The target is the ribonuclease toxin immunity protein CdiI, from Gammaproteobacteria.

Target sequence: MSDNFRVVLDDKFLPVQVFFNAIPDRRFIDTLMAFESGSGAGFNDACCSFPGEEEFDEEPLTGVEFAIKDEKVVIGSQDFLWVLEKACKAYLDDYPSMADQIAELLPKIRAKVSSLI

Starting minibinder: VSLFRRVSTPEERAREILEVELRASQLARRDENATLLVYLVFEGGRAFREGDLERYRELYREAEEVYRRLMQ

This is the structural model for those sequences.
């Protein structure tokens, strides 16, 4: 088990930090697969949303939105991918056998996120 | 069974809060029922660092209750 957080961020990015640190290990790969499909995920009150997932009467997202309760922060593709790679590194410290699958998923996630933002 | 240990200075409390945040994160990795605990301790930790001690105490009181239920 890792003795570190998956990600450490400034407190103004708390929704992002909570989201990635709260992903259960057994849901981690499924979450990456959702990202590859351009879909967000949620764990209790912490969730993320990609452009295109807005309700019909909401403003279009200009990046990936992370929310916890009613607090929201939107981050761009470069920041999202940077945080994701940190979380993946931390996950792989505990599950090194998943390295090939994550190596396959990350470029697809990068392409998807870049196409949506 | 307690989520955190008692400490006597604000500096010790800040360090303990980081340790609690880490332990909640580690628990949530193995127990999906602990994801609420992560929110509570991270939000409470931020409240403490911002000086909102009333909100910090509320969030950590709730976190302690959630933690006790997890450990049953």
């Amino acid at each position: 088990m890792s003795d570190n957080f998956r990600v450490v961020l400034d407190d103004k990015f708390l929704p992002v930090q909570v989201f990635f640190n709260a992903i259960p290990d057994r849901r981690f790969i499924d979450t990456l697969m959702a990202f590859e499909s351009g879909s967000g995920a949620g764990f209790n009150d912490a969730c993320c949303s990609f452009p295109g997932e807005e309700e019909f009467d909401e403003e279009p997202l200009t990046g990936v939105e992370f929310a916890i309760k009613d607090e929201k922060v939107v981050i761009g593709s470069q920041d999202f991918l940077w945080v994701l790679e940190k979380a993946c590194k931390a996950y792989l410290d505990d599950y090194p056998s998943m390295a090939d699958q994550i190596a396959e998923l990350l470029p697809k996630i990068r392409a998807k996120v870049s196409s949506l933002i | 069974v307690s989520l955190f240990r008692r400490v006597s200075t604000p500096e010790e409390r800040a360090r303990e809060i980081l340790e609690v945040e880490l332990r909640a994160s580690q628990l949530a990795r193995r127990d999906e029922n602990a994801t609420l605990l992560v929110y509570l301790v991270f939000e409470g930790g931020r409240a403490f660092r911002e000086g909102d001690l009333e909100r910090y105490r509320e969030l950590y009181r709730e976190a302690e209750e959630v933690y006790r239920r997890l450990m049953q």

All structures and effects on binding described here are computational predictions, not measurements.

The first variant, L18F/R46Q, is predicted to weaken binding greatly. In the starting design, Leu18 on the binder's first helix only grazes target Phe5. Arg46, on the second helix, forms a salt bridge with target Glu71, hydrogen-bonds to the backbone of Asp11 and rests against Asp11 and Leu14. Glutamine has no charge for that bridge, and phenylalanine may be too bulky at 18. The variant cannot be placed reliably on the target, and either substitution could be responsible.

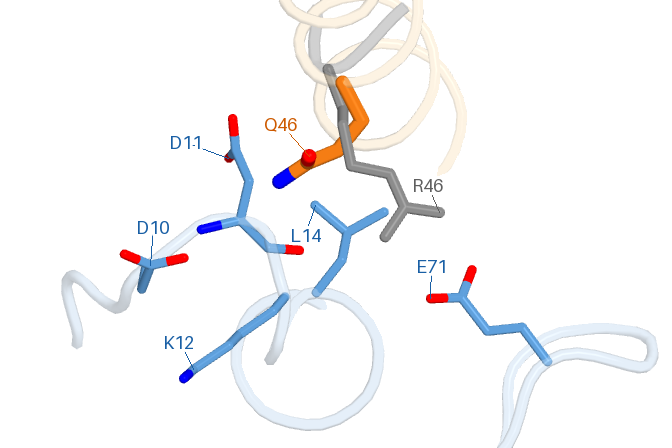
R46Q overlaid on the starting pose near target Asp11, Leu14 and Glu71, with the old side chain gray, the new one orange and target residues blue. Here and below, any dashes link polar atoms that lie close in one sampled model; the description keeps to bonds found in a majority of the models.

With R29D, predicted affinity is far lower. Binder Arg29, on the first helix, lies against target Arg6 and Asp25, hydrogen-bonds to the backbones of Asn4 and Asp25, and pairs with Asp94. Aspartate keeps no lasting contact, and binder Phe42 also loses its hold on target Leu14. Although the substitution removes a like charge beside Arg6, the reach and hydrogen-bond donors of arginine apparently matter more.

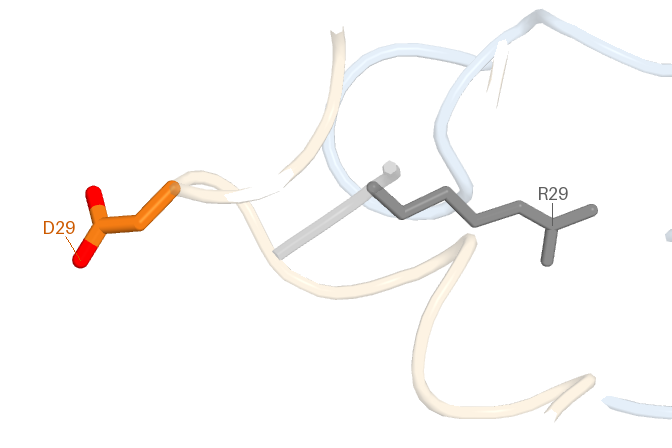
R29D, with the old binder overlaid on the new pose and no target residue near enough to draw.

A28K/R49K is expected to be a much weaker binder. Binder Ala28, on the first helix, lightly brushes target Ala22 and Pro24, while Arg49, on the second, forms a salt bridge with Asp11. Lysine might crowd the space at 28, and at 49 it keeps the charge but has fewer ways to hydrogen-bond to a carboxylate. No dependable pose emerges to test either explanation.

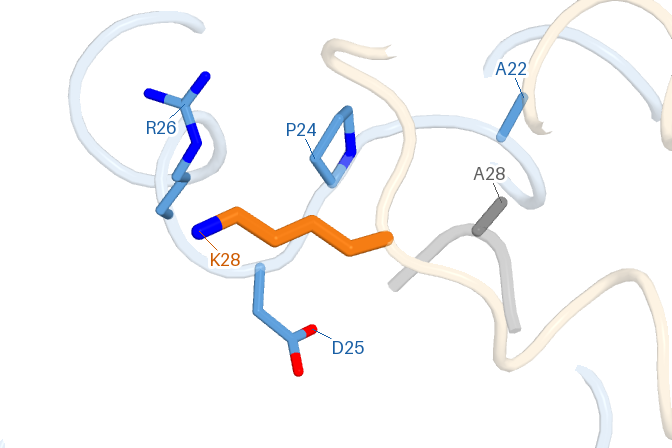
A28K overlaid on the starting pose near target Ala22, Pro24, Asp25 and Arg26.

Predicted affinity decreases with L22R. Leu22, on the binder's first helix, lies across Asp3, Asn4 and Phe5 in the target's N-terminal loop. Arginine retains Asp3 and Phe5 and adds a hydrogen bond to the Asp3 backbone, but gives up Asn4. The new bond may not repay the cost of holding a flexible, charged side chain against this surface.

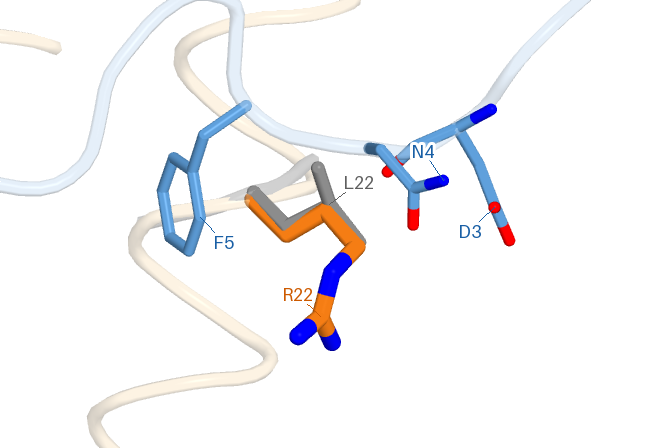
L22R beside target Asp3, Asn4 and Phe5.

L22D/A28S is predicted to weaken binding sharply. Binder Asp22 abandons the leucine's patch and touches only target Ser2, while Ser28 gains a hydrogen bond to the backbone of target Asn21. A carboxylate is a poor partner for acidic Asp3 and nonpolar Phe5, which makes position 22 the likelier cause, though the serine may contribute.

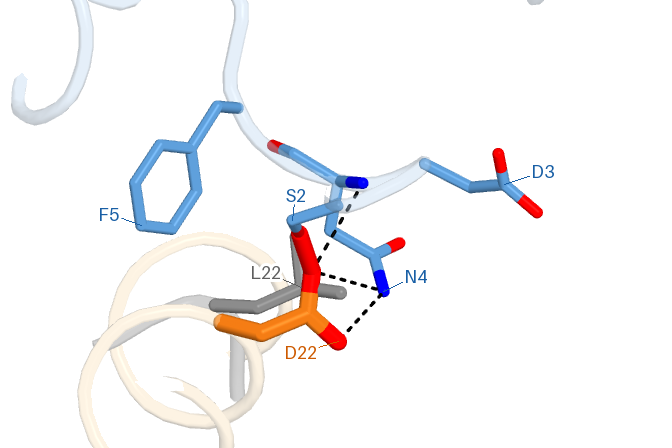
L22D beside target Ser2, Asp3, Asn4 and Phe5.

L18V is predicted to strengthen binding. Where the binder's leucine only skimmed target Phe5, valine settles against the ring, and binder Thr35 picks up a contact with target Phe43. The compact, branched side chain probably lets the helix seat better, so a smaller residue can give closer packing. This variant becomes the running best, and Val18 is carried forward.

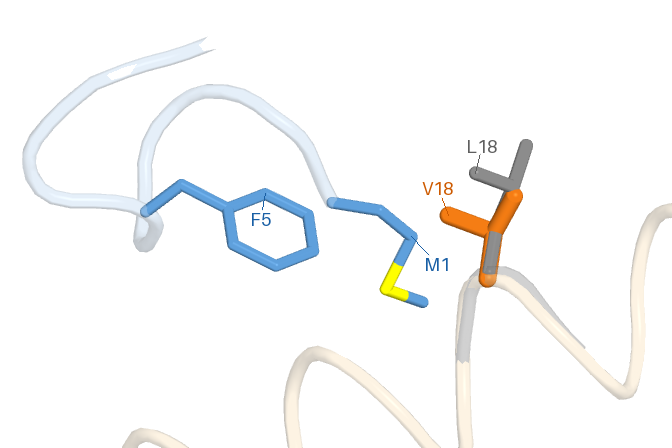
L18V with target Met1 and Phe5.

For V18D/Y39L, predicted affinity falls far below that of the running best. Binder Asp18 loses the contact with target Phe5. On the second helix, Tyr39 rested against target Ile68 and Lys69, whereas Leu39 only just reaches target Val18. The binder also shifts on the target. Nonpolar packing is lost on both helices, and the damage cannot be divided between the substitutions.

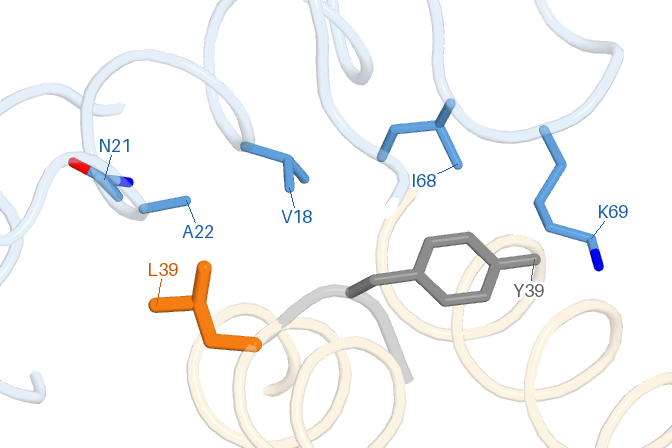
Y39L among target Val18, Asn21, Ala22, Ile68 and Lys69.

E21Q leaves predicted affinity essentially unchanged. Both glutamate and glutamine at this position on the binder's first helix lean against target Phe5. They are nearly the same shape, so the contact seems to depend on the body of the side chain more than on its charge. The running best keeps Glu21.

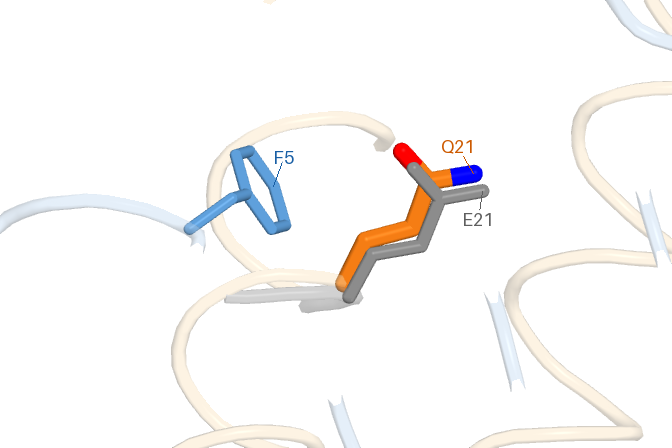
E21Q next to target Phe5.

Predicted affinity increases with Q26R/T35V. On the binder's first helix, Gln26 has no persistent contact in the running best, and Arg26 only grazes target Asp3. On the second, Thr35 touched target Phe43 and Asn44, and Val35 keeps Phe43. Replacing a hydroxyl with a methyl group plausibly suits that aromatic neighbor.

Nearby, binder Leu36 now meets target Lys69, and Arg29 hydrogen-bonds to the side chain and backbone of target Asn21 while giving up its Asp25 packing and its bridge to Asp94. Neither substitution can be credited alone, and both enter the running best.

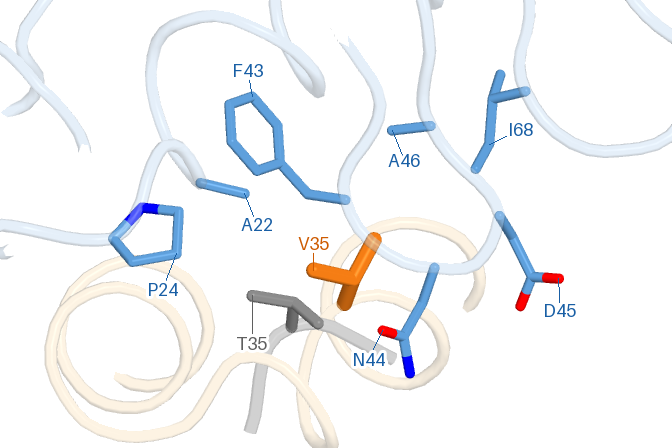
T35V among target Ala22, Pro24, Phe43, Asn44 and Ile68.

L22N/R30K is expected to bind about as well as the running best. Binder Asn22 stays against target Asn4 and Phe5 and hydrogen-bonds to the Phe5 backbone, but loses Asp3. Lys30, also on the first helix, forms a salt bridge with target Asp25 where arginine had no stable partner, while binder Leu36 loses Lys69. Position 22 thus appears to accept a neutral polar residue, at least alongside Lys30. Neither substitution is kept.

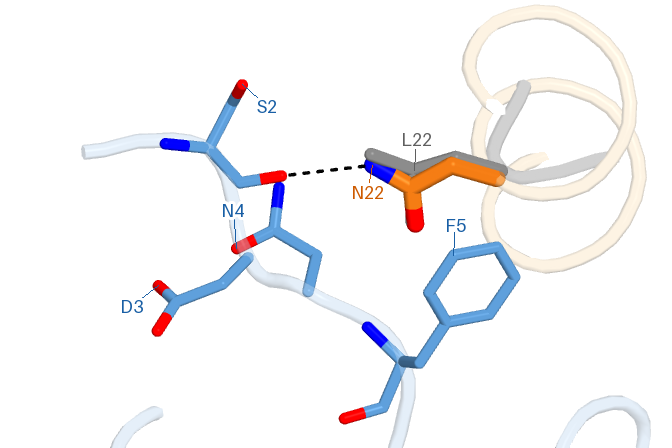
L22N beside target Ser2, Asp3, Asn4 and Phe5.

V18A/E32D is expected to be a weaker binder. Binder Ala18 scarcely reaches target Phe5. Asp32, at the start of the second helix, preserves the glutamate's contacts: packing with target Pro24, salt bridges to Arg26 and Arg27, and a backbone hydrogen bond to Asn44. Binder Arg29 loses its bond to the Asn21 side chain, and Leu36 loses Lys69. The contacts point toward alanine being too small, although this variant does not isolate it.

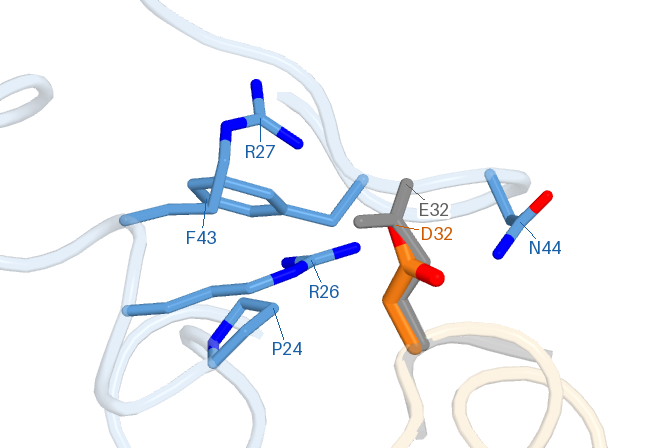
E32D with target Pro24, Arg26, Arg27, Phe43 and Asn44.

With E43A/R57E, predicted affinity is higher. Glu43, on the binder's second helix, sat near the like charge of target Glu71, whereas alanine is neutral and only brushes target Leu14. Position 57, on the third helix, makes no regular contact as either residue. Binder Tyr39 gains a hydrogen bond to Glu71, Asn33 gains one to target Asn44, and Leu36 reaches Asp45, while Arg46 loses its bond to the Asp11 backbone.

Relief of repulsion at Glu71 is a reasonable explanation, but an indirect effect of Glu57 cannot be excluded. Both substitutions are carried into the new running best.

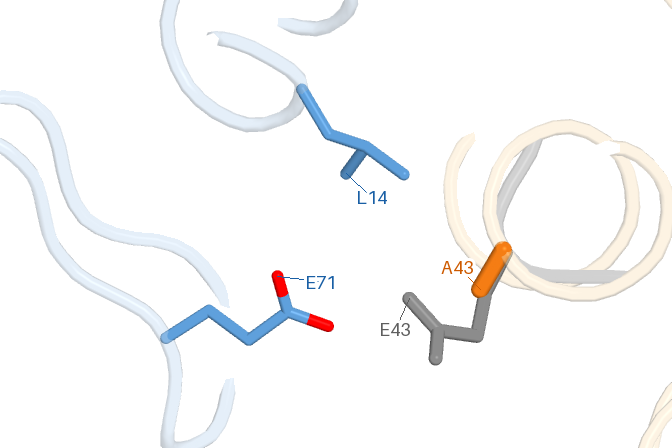
E43A near target Leu14 and Glu71.

V35I makes little difference to predicted affinity. In the running best, binder Val35 sits against target Phe43 and Ala46, and isoleucine keeps only Phe43. Binder Ser25 and Val38 gain contacts with target Asn21 and Ala22 respectively, while Leu36 loses Asp45. The extra carbon seems to redistribute the packing without improving it, so valine stays.

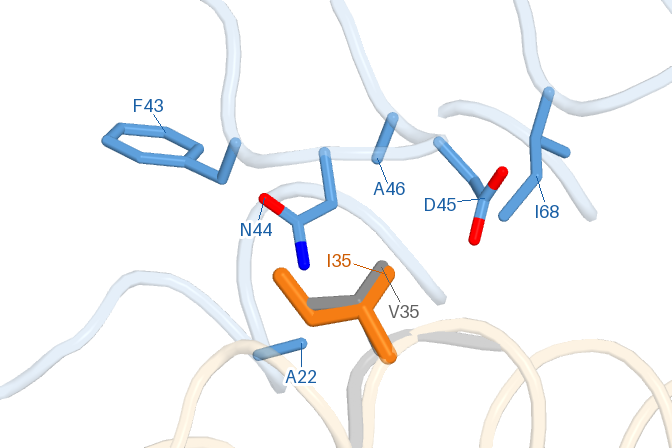
V35I among target Ala22, Phe43, Asn44, Ala46 and Ile68.

Predicted affinity also holds level with R26N/E62R. Binder Asn26 lies against target Met1 and Ser2 and hydrogen-bonds to the Ser2 backbone, while position 62, on the third helix, has no consistent contact before or after. Binder Arg29 trades its bond to the Asn21 side chain for one to Ser2, and Leu36 loses Asp45. Gains at a probably mobile chain end may be worth little, and the running best stands.

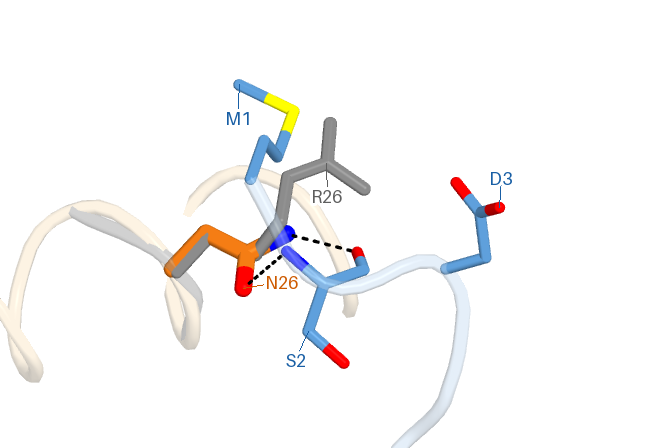
R26N near target Met1, Ser2 and Asp3.

E32P/Y39F is predicted neither to strengthen nor to weaken binding appreciably. Binder Pro32 still touches target Pro24 but cannot form the salt bridge to Arg27, and proline is often tolerated in a helix's first turn. Binder Phe39 keeps the tyrosine's packing against target Leu14, Ile68, Lys69 and Glu71, without the hydrogen bond to Glu71. Binder Asn33 and Leu36 also lose Asn44 and Asp45 respectively. Together with the earlier leucine variant, this suggests that the ring at 39 matters more than its hydroxyl. The pair is not adopted.

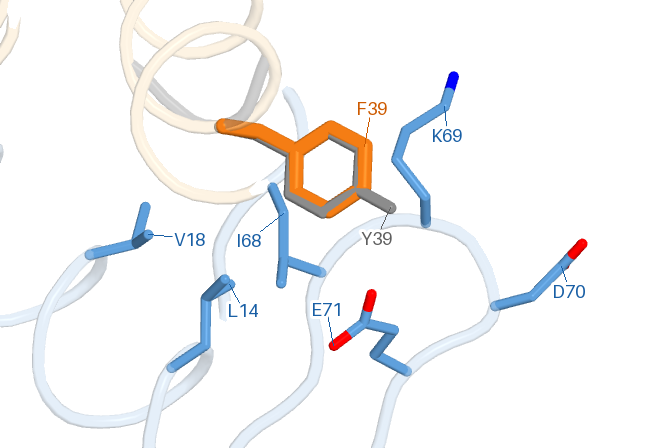
Y39F among target Leu14, Val18, Ile68, Lys69 and Glu71.

With R26M, predicted affinity is about the same. Methionine rests on target Asp3, which the binder's arginine hardly reached. Binder Ser25 gains contact with target Asn21, while Arg29 loses its bond to that side chain. A positive charge at 26 therefore seems unnecessary, and the running best is unchanged.

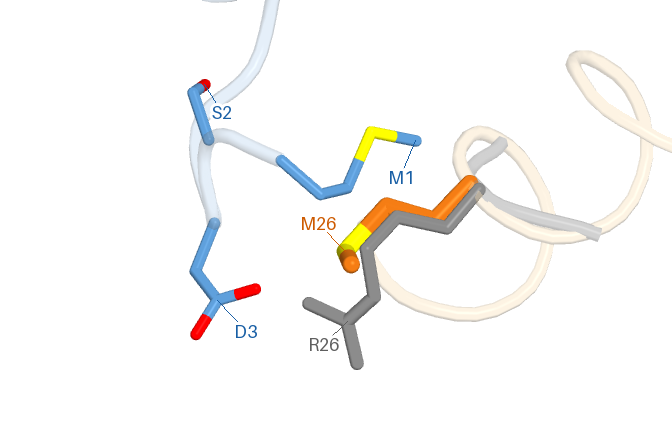
R26M near target Met1, Ser2 and Asp3.

The best design overall carries L18V/Q26R/T35V/E43A/R57E. It has a confidently modelled interface and is expected to be a much stronger binder than the starting design.

Final sequence: VSLFRRVSTPEERAREIVEVELRASRLARRDENAVLLVYLVFAGGRAFREGDLERYEELYREAEEVYRRLMQ

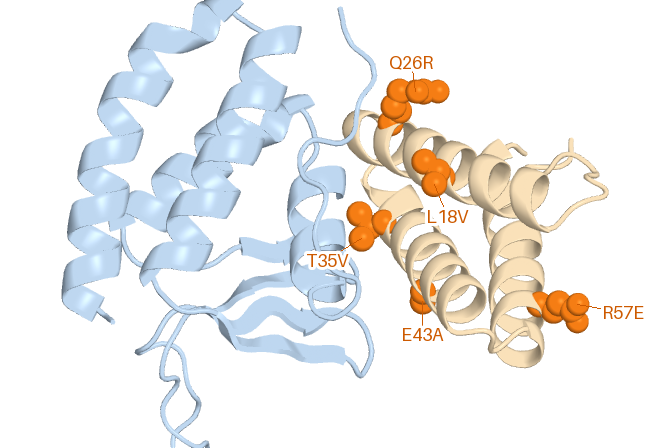
The final complex, with the target pale blue, the binder pale orange and side chains that differ from the start shown as orange spheres.

Against this target, the predictions favor close nonpolar packing from the binder's first two helices. Target Phe5 is covered by binder positions 18, 21, 22 and 42. Valine suits 18 better than leucine, and variants with alanine, aspartate or phenylalanine there all fare worse, though each has a second substitution. Position 21 accepts glutamate or glutamine, and 22 does best uncharged, as leucine or asparagine. Valine or isoleucine at 35 fits against target Phe43, and an aromatic ring at 39 spans Leu14, Ile68 and Lys69. Binder Phe42, never varied, also lies against target Leu14, Gln17 and Val18.

Among polar contacts, the predictions favor keeping binder Arg29 for its hydrogen bonds to target Asn4 and Asn21. On evidence from paired substitutions only, they also favor Arg46 and Arg49 facing target Glu71 and Asp11, alanine at 28, and a small neutral residue at 43. Position 26 is permissive, and the salt bridge from 32 appears dispensable. The things to avoid are aspartate at 29, charge at 18 or 22, a long side chain at 28, loss of the ring at 39, and an acidic residue beside target Glu71.